# A nanobody against the acetyltransferase component of pyruvate dehydrogenase

The starting design was a 125-residue nanobody that leaned mainly on CDR3, with CDR1 and CDR2 alongside. Its target came from the dihydrolipoyllysine-residue acetyltransferase component of a Bacillota pyruvate dehydrogenase complex. All structures and binding effects described here were computed, and none were measured.

Target sequence: MPKHGLTMREGTVIKWLKKEGEEVKAGEEVVEIFTGKVNIMITAANEGILKKILVNEGCVAEVGTPIGIIEDIN

Starting nanobody: EVQLLESGGGLVQPGGSLRLSCAASGRTSSIFSIGWFRQAPGKGREFVATINWGSGSTYYGDSVKGRFTISRDNSKNTAYLQMNSLRAEDTAVYYCAATTGITLGGMNEDYVDYWGQGTQVTVSS

A model of the two together, with the target as the first chain:
Amino acid sequence: MPKHGLTMREGTVIKWLKKEGEEVKAGEEVVEIFTGKVNIMITAANEGILKKILVNEGCVAEVGTPIGIIEDIN
Amino acid sequence: EVQLLESGGGLVQPGGSLRLSCAASGRTSSIFSIGWFRQAPGKGREFVATINWGSGSTYYGDSVKGRFTISRDNSKNTAYLQMNSLRAEDTAVYYCAATTGITLGGMNEDYVDYWGQGTQVTVSS
Repeated sequence: MPKHGLTMREGTVIKWLKKEGEEVKAGEEVVEIFTGKVNIMITAANEGILKKILVNEGCVAEVGTPIGIIEDIN
Repeated sequence: EVQLLESGGGLVQPGGSLRLSCAASGRTSSIFSIGWFRQAPGKGREFVATINWGSGSTYYGDSVKGRFTISRDNSKNTAYLQMNSLRAEDTAVYYCAATTGITLGGMNEDYVDYWGQGTQVTVSS
């Protein structure tokens, strides 16, 4: 059974605002998640490229599990 | 590649406060979030808190909500954990943790990319 640092929660991916292969800038919103209570926007911390979407729109994402990969430019 | 260095641990009386620091170095541009886990003797690691590096959003473990506050100073690549109203059960080694992939909410230790060496916090009378 996997270990978790808090009670297992999940959210639904509502919308990816960037496509695979698209450049993202620092502070730019990349994906919208519904947590069962509120919608949250996840932003890129640094400039990069959205290399891979791991959890598609309409699918459930577990807390703490990667849902996408941004490749930094550096 | 990313190195995490914790500081600020020590001995404190119940009801006291401590502030932990986690300084990140190396390829810090790859960091998505920084957070803290703790491990008491004979127990597994417990998620404490995390902060999303881009948005500043914070998430806390249930046992520390309302008592601990995580914050960041991106110009110093440093996260802070302010621990107030400390209790004996907060005694543990506190580990800084960083993730590079986009993640929802808190941290899962199985997907932490970088760990610090840990700093001891002891709360005793």

Residues are numbered sequentially along each chain, without an antibody numbering scheme. In CDR3, Ile102 lay against the target's Trp16, Ile42, Ile67, Gly68 and Ile70, while Leu104 met its Glu10, Ile33, Ala61 and Val63. Both made main-chain hydrogen bonds, Ile102 with target Ile67 and Gly68, and Leu104 with target Gly64. The nanobody's Thr103, Asn108 and Tyr111 covered the target loop from Gly64 to Pro66.

In CDR1, Ser29 hydrogen-bonded to target Asn46 and Asp72, and Phe32 rested on target Ile42. Trp53 of CDR2 touched target Ala45, and framework Phe47 touched target Leu6.

Each trial introduced two mutations into the best nanobody so far, here called the template, and was compared with it.

## CDR3 along the target's Gly64 loop

Trial 1 evaluated p.Phe32Met with p.Asn108Arg, and the result was a tighter predicted binder than the starting design. Asn108 had simply rested on target Gly64. The longer, positively charged arginine kept that contact and formed a salt bridge with target Glu62. In CDR1, methionine lay against target Ile70, where phenylalanine had met Ile42. The charge pairing was a plausible source of the gain, though the mutations were not tested separately. Both entered the template.

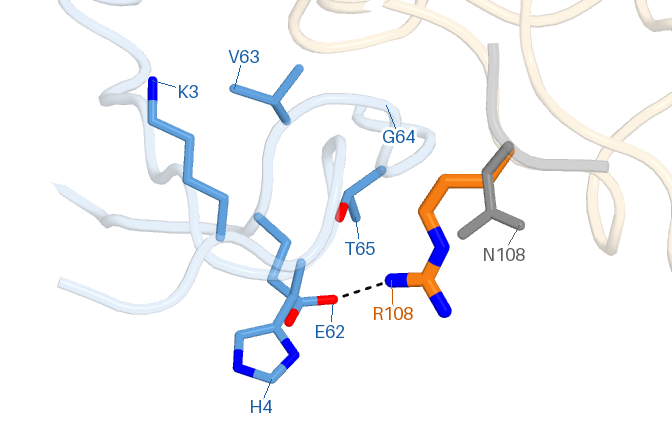
The p.Asn108Arg site near target Glu62 and Gly64, with the old side chain in gray, the new one in orange and target residues in blue. Throughout, dashed lines are the polar contacts of just the one model drawn; the description keeps to bonds found in a majority of the models.

In trial 2, p.Gly105Arg with p.Tyr111Thr lowered affinity sharply in silico, and no reliable complex emerged. In the template, Gly105 had made a main-chain hydrogen bond with target Gly64, and Tyr111 had covered target Pro66. Arginine may have crowded a spot suited to glycine, and threonine offered no ring to lay against proline. The pair was discarded.

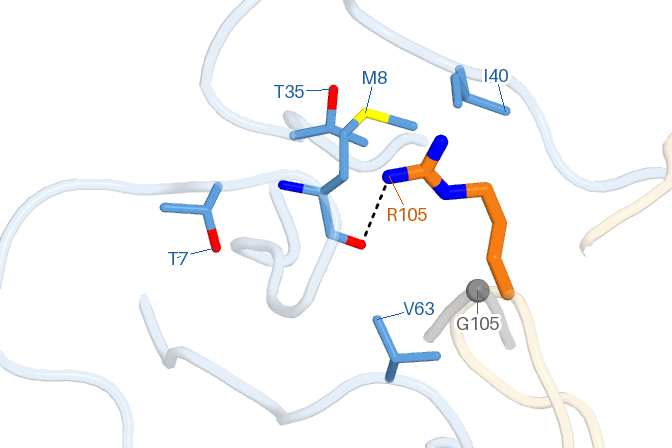
The p.Gly105Arg site with target Thr7, Met8, Thr35, Ile40 and Val63.

Trial 3 considered p.Gly101Asn with p.Thr103Phe, which left predicted binding about the same. Asparagine, like glycine, only grazed the target near Gly68. Phenylalanine exchanged threonine's contacts with target Gly64 and Thr65 for one with Pro66, and the nanobody's Arg108 lost its salt bridge. Either the new packing compensated, or that bridge was not essential. The template was unchanged.

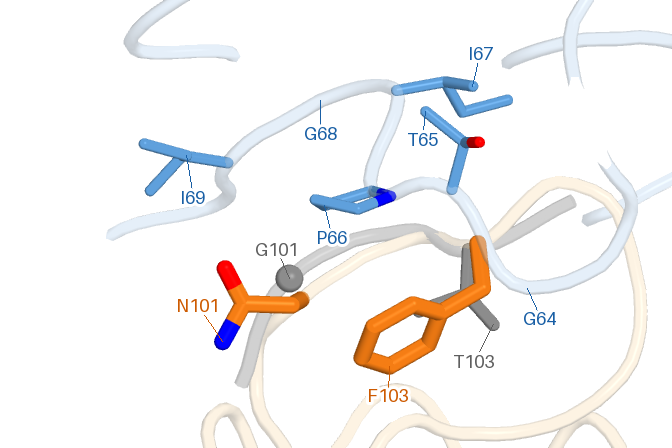
The p.Thr103Phe and p.Gly101Asn sites beside the target segment from Gly64 to Ile69.

## The hydrophobic center and its neighbors

Trial 4 tested p.Tyr59Asp with p.Ile102Gln, giving a far looser predicted binder that could not be placed with confidence. In this template, Tyr59 of CDR2 had hydrogen-bonded to target Arg9 and touched Val63, while Ile102 sat among the target's Trp16, Ile42, Ile67 and Ile70. A polar amide would be costly to bury in such greasy surroundings, which made glutamine the likelier cause, although aspartate may have contributed. Neither was kept.

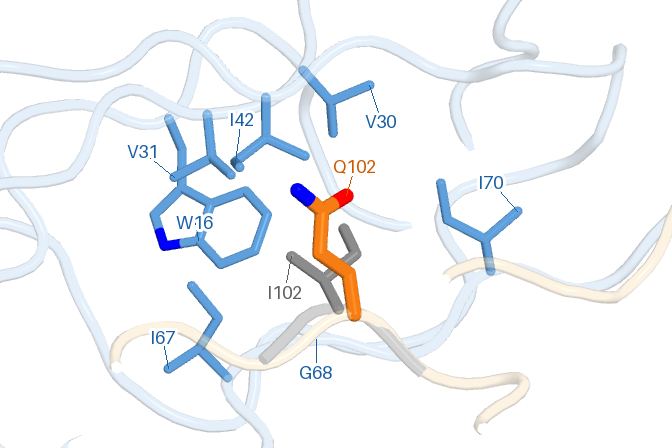
The p.Ile102Gln variant laid onto the earlier design's pose, with target Trp16, Ile42, Ile67 and Ile70.

In trial 5, p.Thr103Gly with p.Leu104Pro was computed to reduce affinity severely, again without a dependable binding mode. Thr103 had lain on target Gly64 and Thr65. Leu104 had made main-chain hydrogen bonds to those residues and contacted target Gly11, Thr35, Ala61 and Ile67. Removing one side chain while shortening and constraining its neighbor probably cost both packing and loop shape. The template stayed as it was.

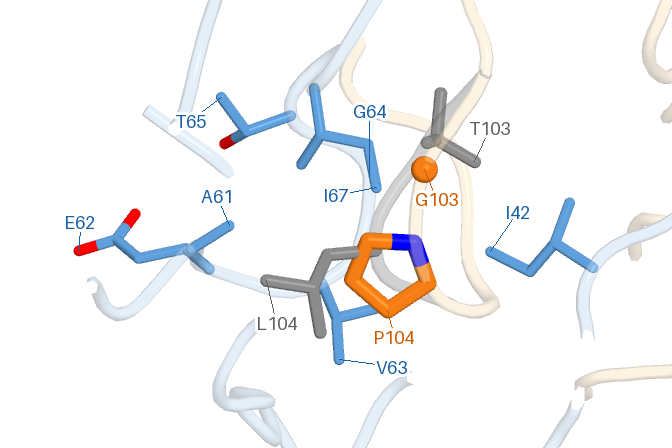
The p.Leu104Pro and p.Thr103Gly sites with target Ala61 through Thr65 and Ile67.

Trial 6 took up p.Met32Phe with p.Gly101Ala, which improved predicted binding. The restored phenylalanine returned from target Ile70 to Ile42. Where glycine had scarcely reached target Gly68, alanine's methyl group settled against Pro66, and it may also have stiffened CDR3. The nanobody's Ile31 gained a backbone hydrogen bond to target Asn46, while Trp53 lost touch with target Ala45. Both mutations were carried forward, so the template now differed from the start only by Ala101 and Arg108.

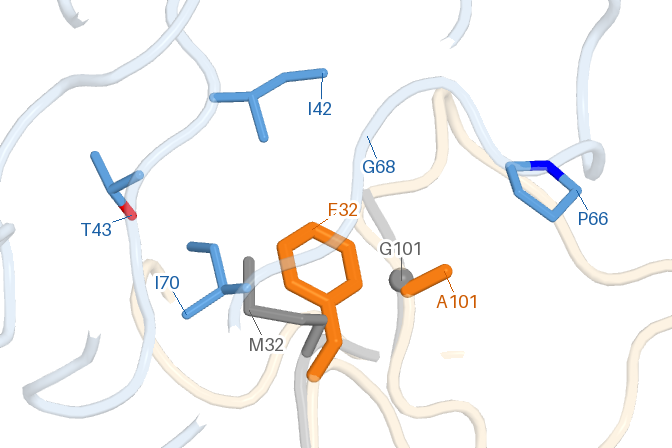
The p.Met32Phe and p.Gly101Ala sites with target Ile42, Pro66, Gly68 and Ile70.

Trial 7 evaluated p.Ser33Ala with p.Leu104Tyr, and the product was a tighter modelled binder than the template. Tyrosine retained leucine's packing on target Ile33, Ala61 and Val63 and its main-chain bond to Gly64. It also contacted target Glu62 and hydrogen-bonded to the backbone of Gly11 and Ala61. A ring with a polar tip seemed well matched to a hydrophobic patch edged by backbone groups. Nanobody residue 33 had no persistent target contact as either serine or alanine, though an indirect effect remained possible. Both joined the template.

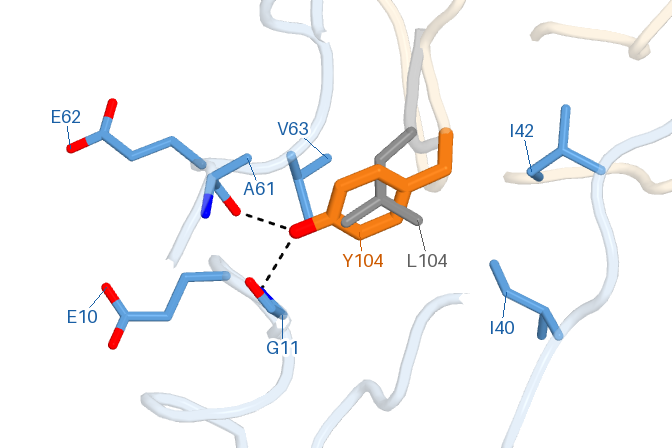
The p.Leu104Tyr site with target Glu10, Gly11, Ala61, Glu62 and Val63.

## The polar contacts of CDR1 and CDR3

In trial 8, p.Arg108Met with p.Tyr111Pro lowered affinity greatly in silico. Methionine still lay on target Gly64 and Thr65 and added a main-chain bond to Gly64, but it had no charge to pair with Glu62. Proline kept only the contact with target Pro66 and may have distorted the base of CDR3. Farther off, the nanobody's Arg27 lost a salt bridge to target Asp72. The variant was set aside.

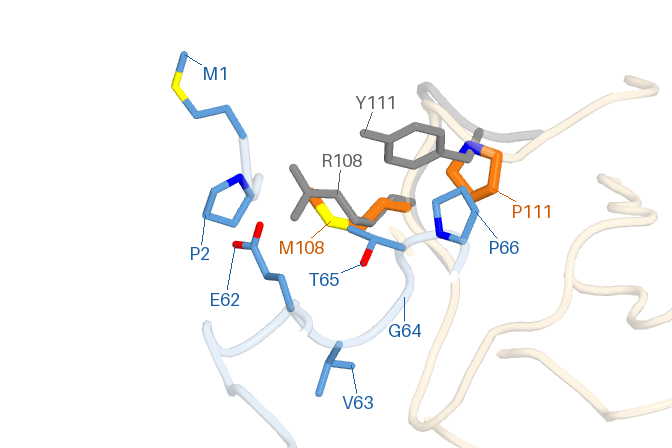
The p.Arg108Met and p.Tyr111Pro sites along target Glu62 through Pro66.

Trial 9 considered p.Ser29Gly with p.Tyr104Gln, which worsened predicted binding. Glycine preserved the backbone bond to target Asn46 but lost serine's hydrogen bond to Asp72. Glutamine still touched target Ile33 and Val63 and bonded to the backbone of Ala61 and Gly64, yet it gave up the bond to Gly11 and the packing on Ala61 and Glu62. Both sites had thinned, so the loss could not be assigned to one. Neither mutation was retained.

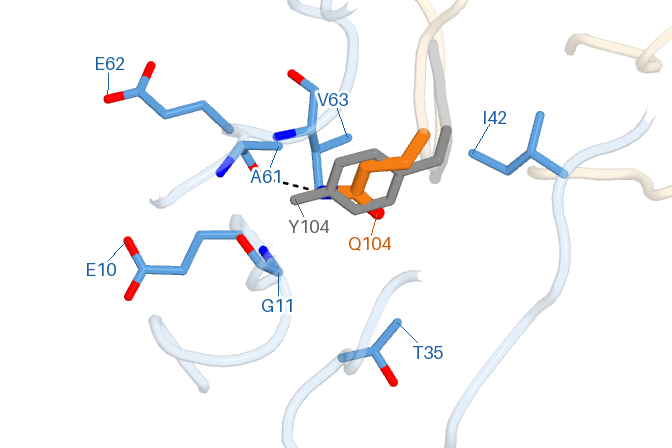
The p.Tyr104Gln site with target Gly11, Ala61, Glu62 and Val63.

Trial 10 tested p.Ser29Thr with p.Tyr111His, and the result was predicted to bind about as tightly as the template. Threonine, another small hydroxyl-bearing residue, kept the hydrogen bonds to target Asn46 and Asp72 and added one to Asn74. Histidine lost tyrosine's contact with target Thr65 but still presented an aromatic ring to Pro66. These conservative changes appeared to preserve what mattered, and the template was left alone.

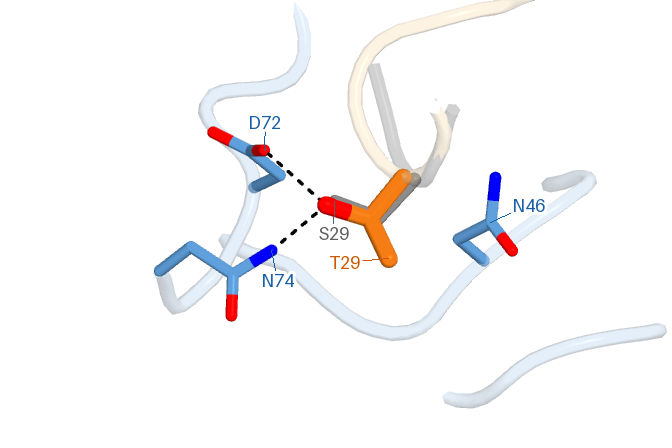
The p.Ser29Thr site with target Asn46, Asp72 and Asn74.

In trial 11, p.Gly106Ala with p.Arg108Tyr was expected to weaken binding greatly. Alanine, like glycine, only brushed target Val63 and Gly64. Tyrosine covered target Val63 through Thr65 and hydrogen-bonded to the Val63 backbone, but the salt bridge with Glu62 was gone. Neutral contacts may have been a poor substitute for the charge, or the loop may have needed glycine's flexibility at 106. The pair was dropped.

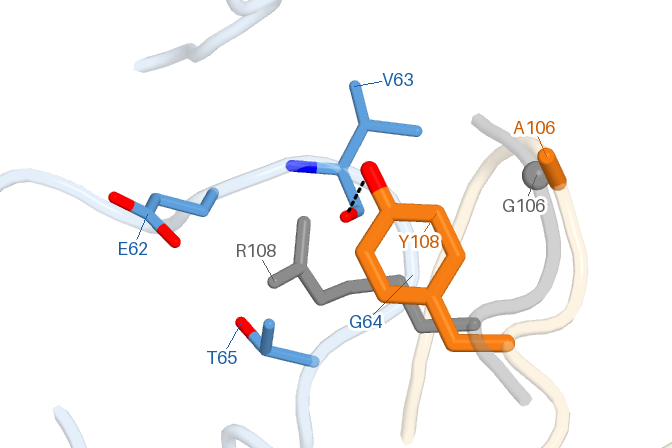
The p.Arg108Tyr and p.Gly106Ala sites beside target Glu62 through Thr65.

## The Trp16 pocket and the surrounding surface

Trial 12 took up p.Ser29Gln with p.Ile102Trp, which made predicted binding much worse. Glutamine stayed on target Asn46 but lost Asp72. Tryptophan kept isoleucine's main-chain bonds and its contacts with target Trp16 and Ile70, and reached on to Val24, Val30, Ala44 and Leu50. So large a ring may have been forcing its way into the target's core, in which case the longer reach reflected strain. The template did not change.

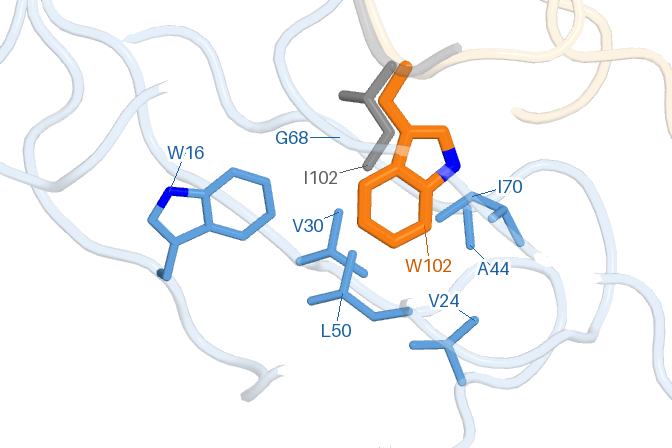
The p.Ile102Trp site with target Trp16, Val24, Val30, Ala44, Leu50 and Ile70.

Trial 13 evaluated p.Ala101Asn with p.Tyr111Asp, yielding a much looser modelled binder. Both positions still touched target Pro66, and residue 111 lost target Thr65, a small change that hardly explained the drop. Asn101 had been tolerated in trial 3, albeit in another setting, so suspicion fell on aspartate, which put a charge against the nonpolar proline ring. Neither went forward.

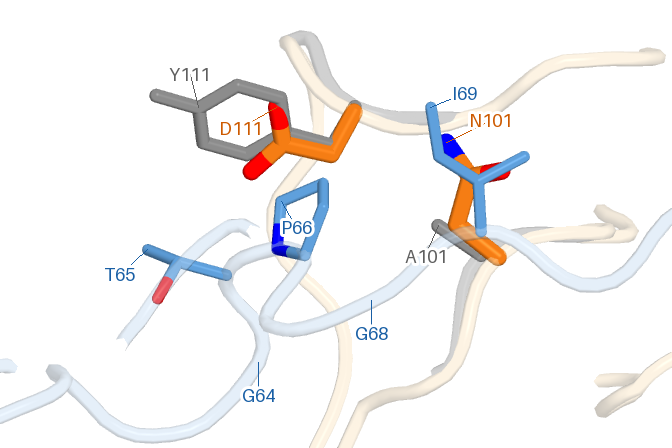
The p.Tyr111Asp and p.Ala101Asn sites with target Thr65, Pro66 and Gly68.

In trial 14, p.Thr28Ser with p.Gly105Ile reduced affinity markedly in silico. Nanobody residue 28 only skimmed target Asn46 before and after. Isoleucine pressed on target Val63, which glycine had hardly touched, and made a main-chain bond with Gly64. However, the nanobody's Tyr104 lost its bond to target Gly11, and Ser29 lost target Asp72. Together with trial 2, this suggested that bulk at 105 disturbed the seating of the loop. The variant was rejected.

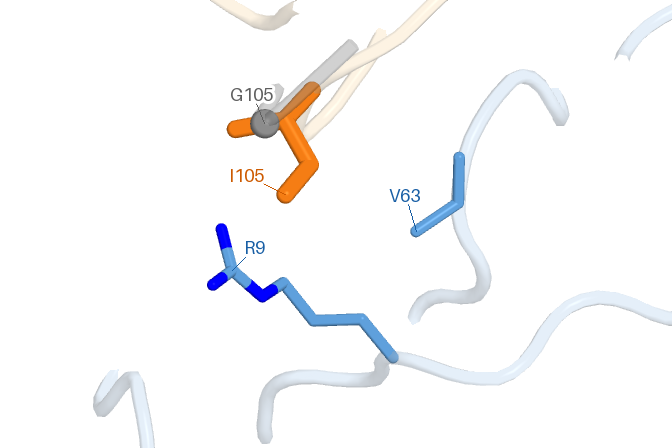
The p.Gly105Ile site with target Arg9 and Val63.

Trial 15 considered p.Ser55Thr with p.Tyr59Arg, both in CDR2, which left predicted binding essentially unchanged. Residue 55 traded a backbone hydrogen bond with target Thr43 for contact with Ile40, and the nanobody's Gly54 took over the bonding to Thr43. Tyr59 had by now only glanced off target Ile40, and arginine found no lasting partner. This edge seemed accommodating, and the template stood.

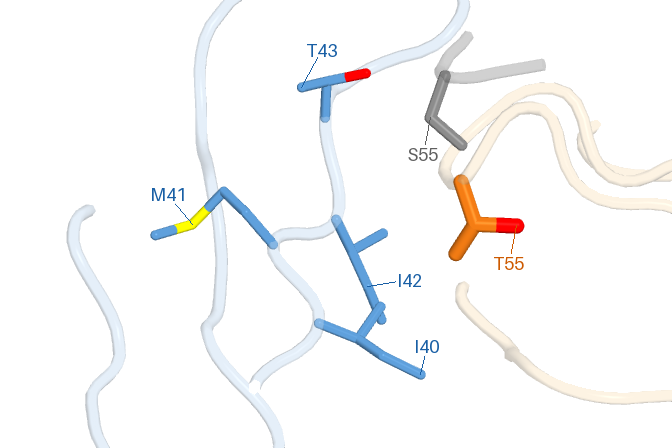
The p.Ser55Thr site beside target Ile40 through Thr43.

## The target's Ile42 and Glu62

Trial 16 tested p.Phe32Leu with p.Arg108Glu, and the outcome was a far looser predicted binder with no trustworthy pose. Phe32 had rested on target Ile42, and Arg108 had paired with target Glu62. Leucine remained hydrophobic, whereas glutamate would have set like charges close together, making repulsion the more natural explanation. Both were discarded.

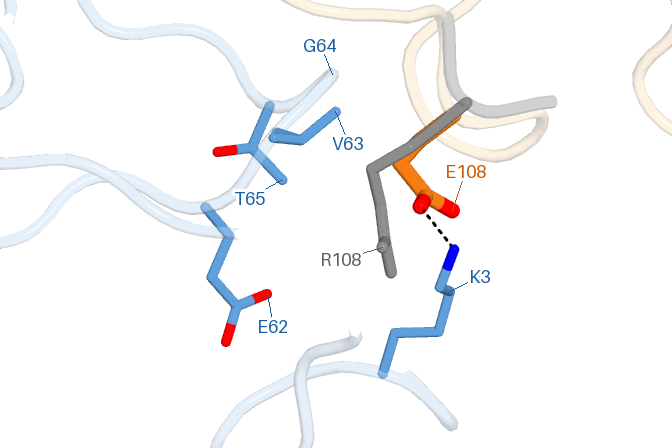
The p.Arg108Glu site with target Lys3 and Glu62 through Thr65.

In trial 17, p.Tyr104Pro with p.Arg108Asn was computed to lower affinity. Proline kept the main-chain bond to target Gly64 and touched Ile67, but abandoned tyrosine's other packing and hydrogen bonds. Asparagine retreated to target Gly64 alone, without the salt bridge. The complex still formed in the model, so proline at 104 had probably not been the sole cause of the collapse in trial 5. The template was retained.

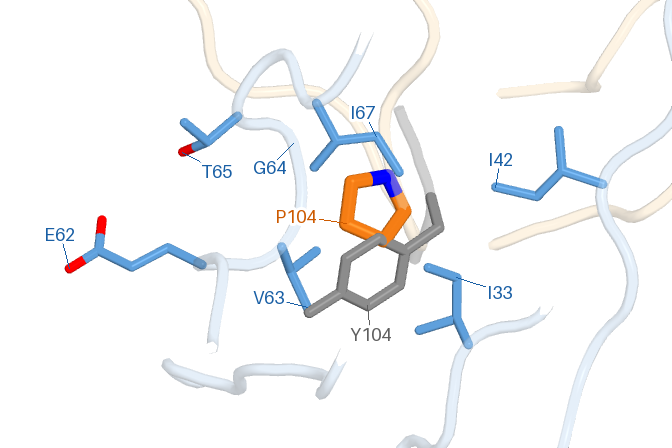
The p.Tyr104Pro site with target Ile33, Val63, Gly64 and Ile67.

Trial 18 took up p.Ser29Tyr with p.Phe32Arg, which severely worsened predicted binding and left the nanobody without a well-defined position. Ser29 had fitted against target Asn46 and Asp72, where tyrosine was perhaps too large. Arginine placed a charge where Phe32 had met the hydrophobic target Ile42. Either could have unseated CDR1, and neither was kept.

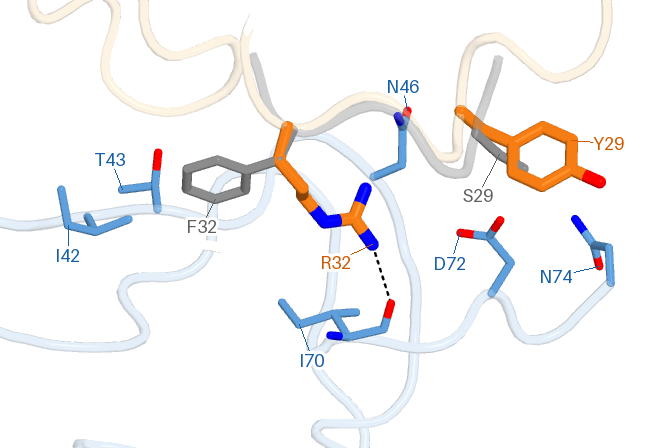
The p.Ser29Tyr and p.Phe32Arg sites with target Ile42, Asn46, Ile70 and Asp72.

## The complex as a whole

The best design was the template from trial 7, carrying p.Ser33Ala, p.Gly101Ala, p.Leu104Tyr and p.Asn108Arg. It was predicted to bind far better than the start, with a confidently modelled interface.

Final nanobody: EVQLLESGGGLVQPGGSLRLSCAASGRTSSIFAIGWFRQAPGKGREFVATINWGSGSTYYGDSVKGRFTISRDNSKNTAYLQMNSLRAEDTAVYYCAATTAITYGGMREDYVDYWGQGTQVTVSS

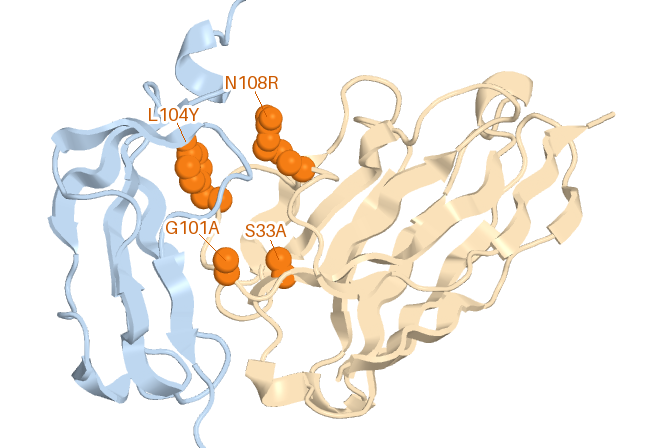
The whole final complex, with the target in pale blue, the nanobody in pale orange and the side chains that differ from the start as orange spheres.

## What this target wants from a binder

Because mutations came in pairs, the preferences at single positions remained inferences. The predictions favored an interface carried by CDR3, with its main chain bonded to target Gly64, Ile67 and Gly68. They favored a medium-sized hydrophobe, isoleucine, at nanobody position 102 beside target Trp16 and Ile70, and tyrosine at 104 to combine packing with hydrogen bonds to the target backbone. Arginine suited 108, opposite target Glu62. Around target Pro66, they favored alanine at 101 and an aromatic ring at 111.

In CDR1, the predictions favored serine or threonine at 29 for target Asp72, and a hydrophobic residue, phenylalanine in the best design, at 32 for target Ile42. Positions 55 and 59 in CDR2 had some latitude.

The changes to avoid, on these predictions, were polar or oversized side chains at 102, proline or glutamine at 104, replacing the glycines at 105 and possibly 106, losing or reversing the positive charge at 108, bulk at 29, and charge at 32 or 111.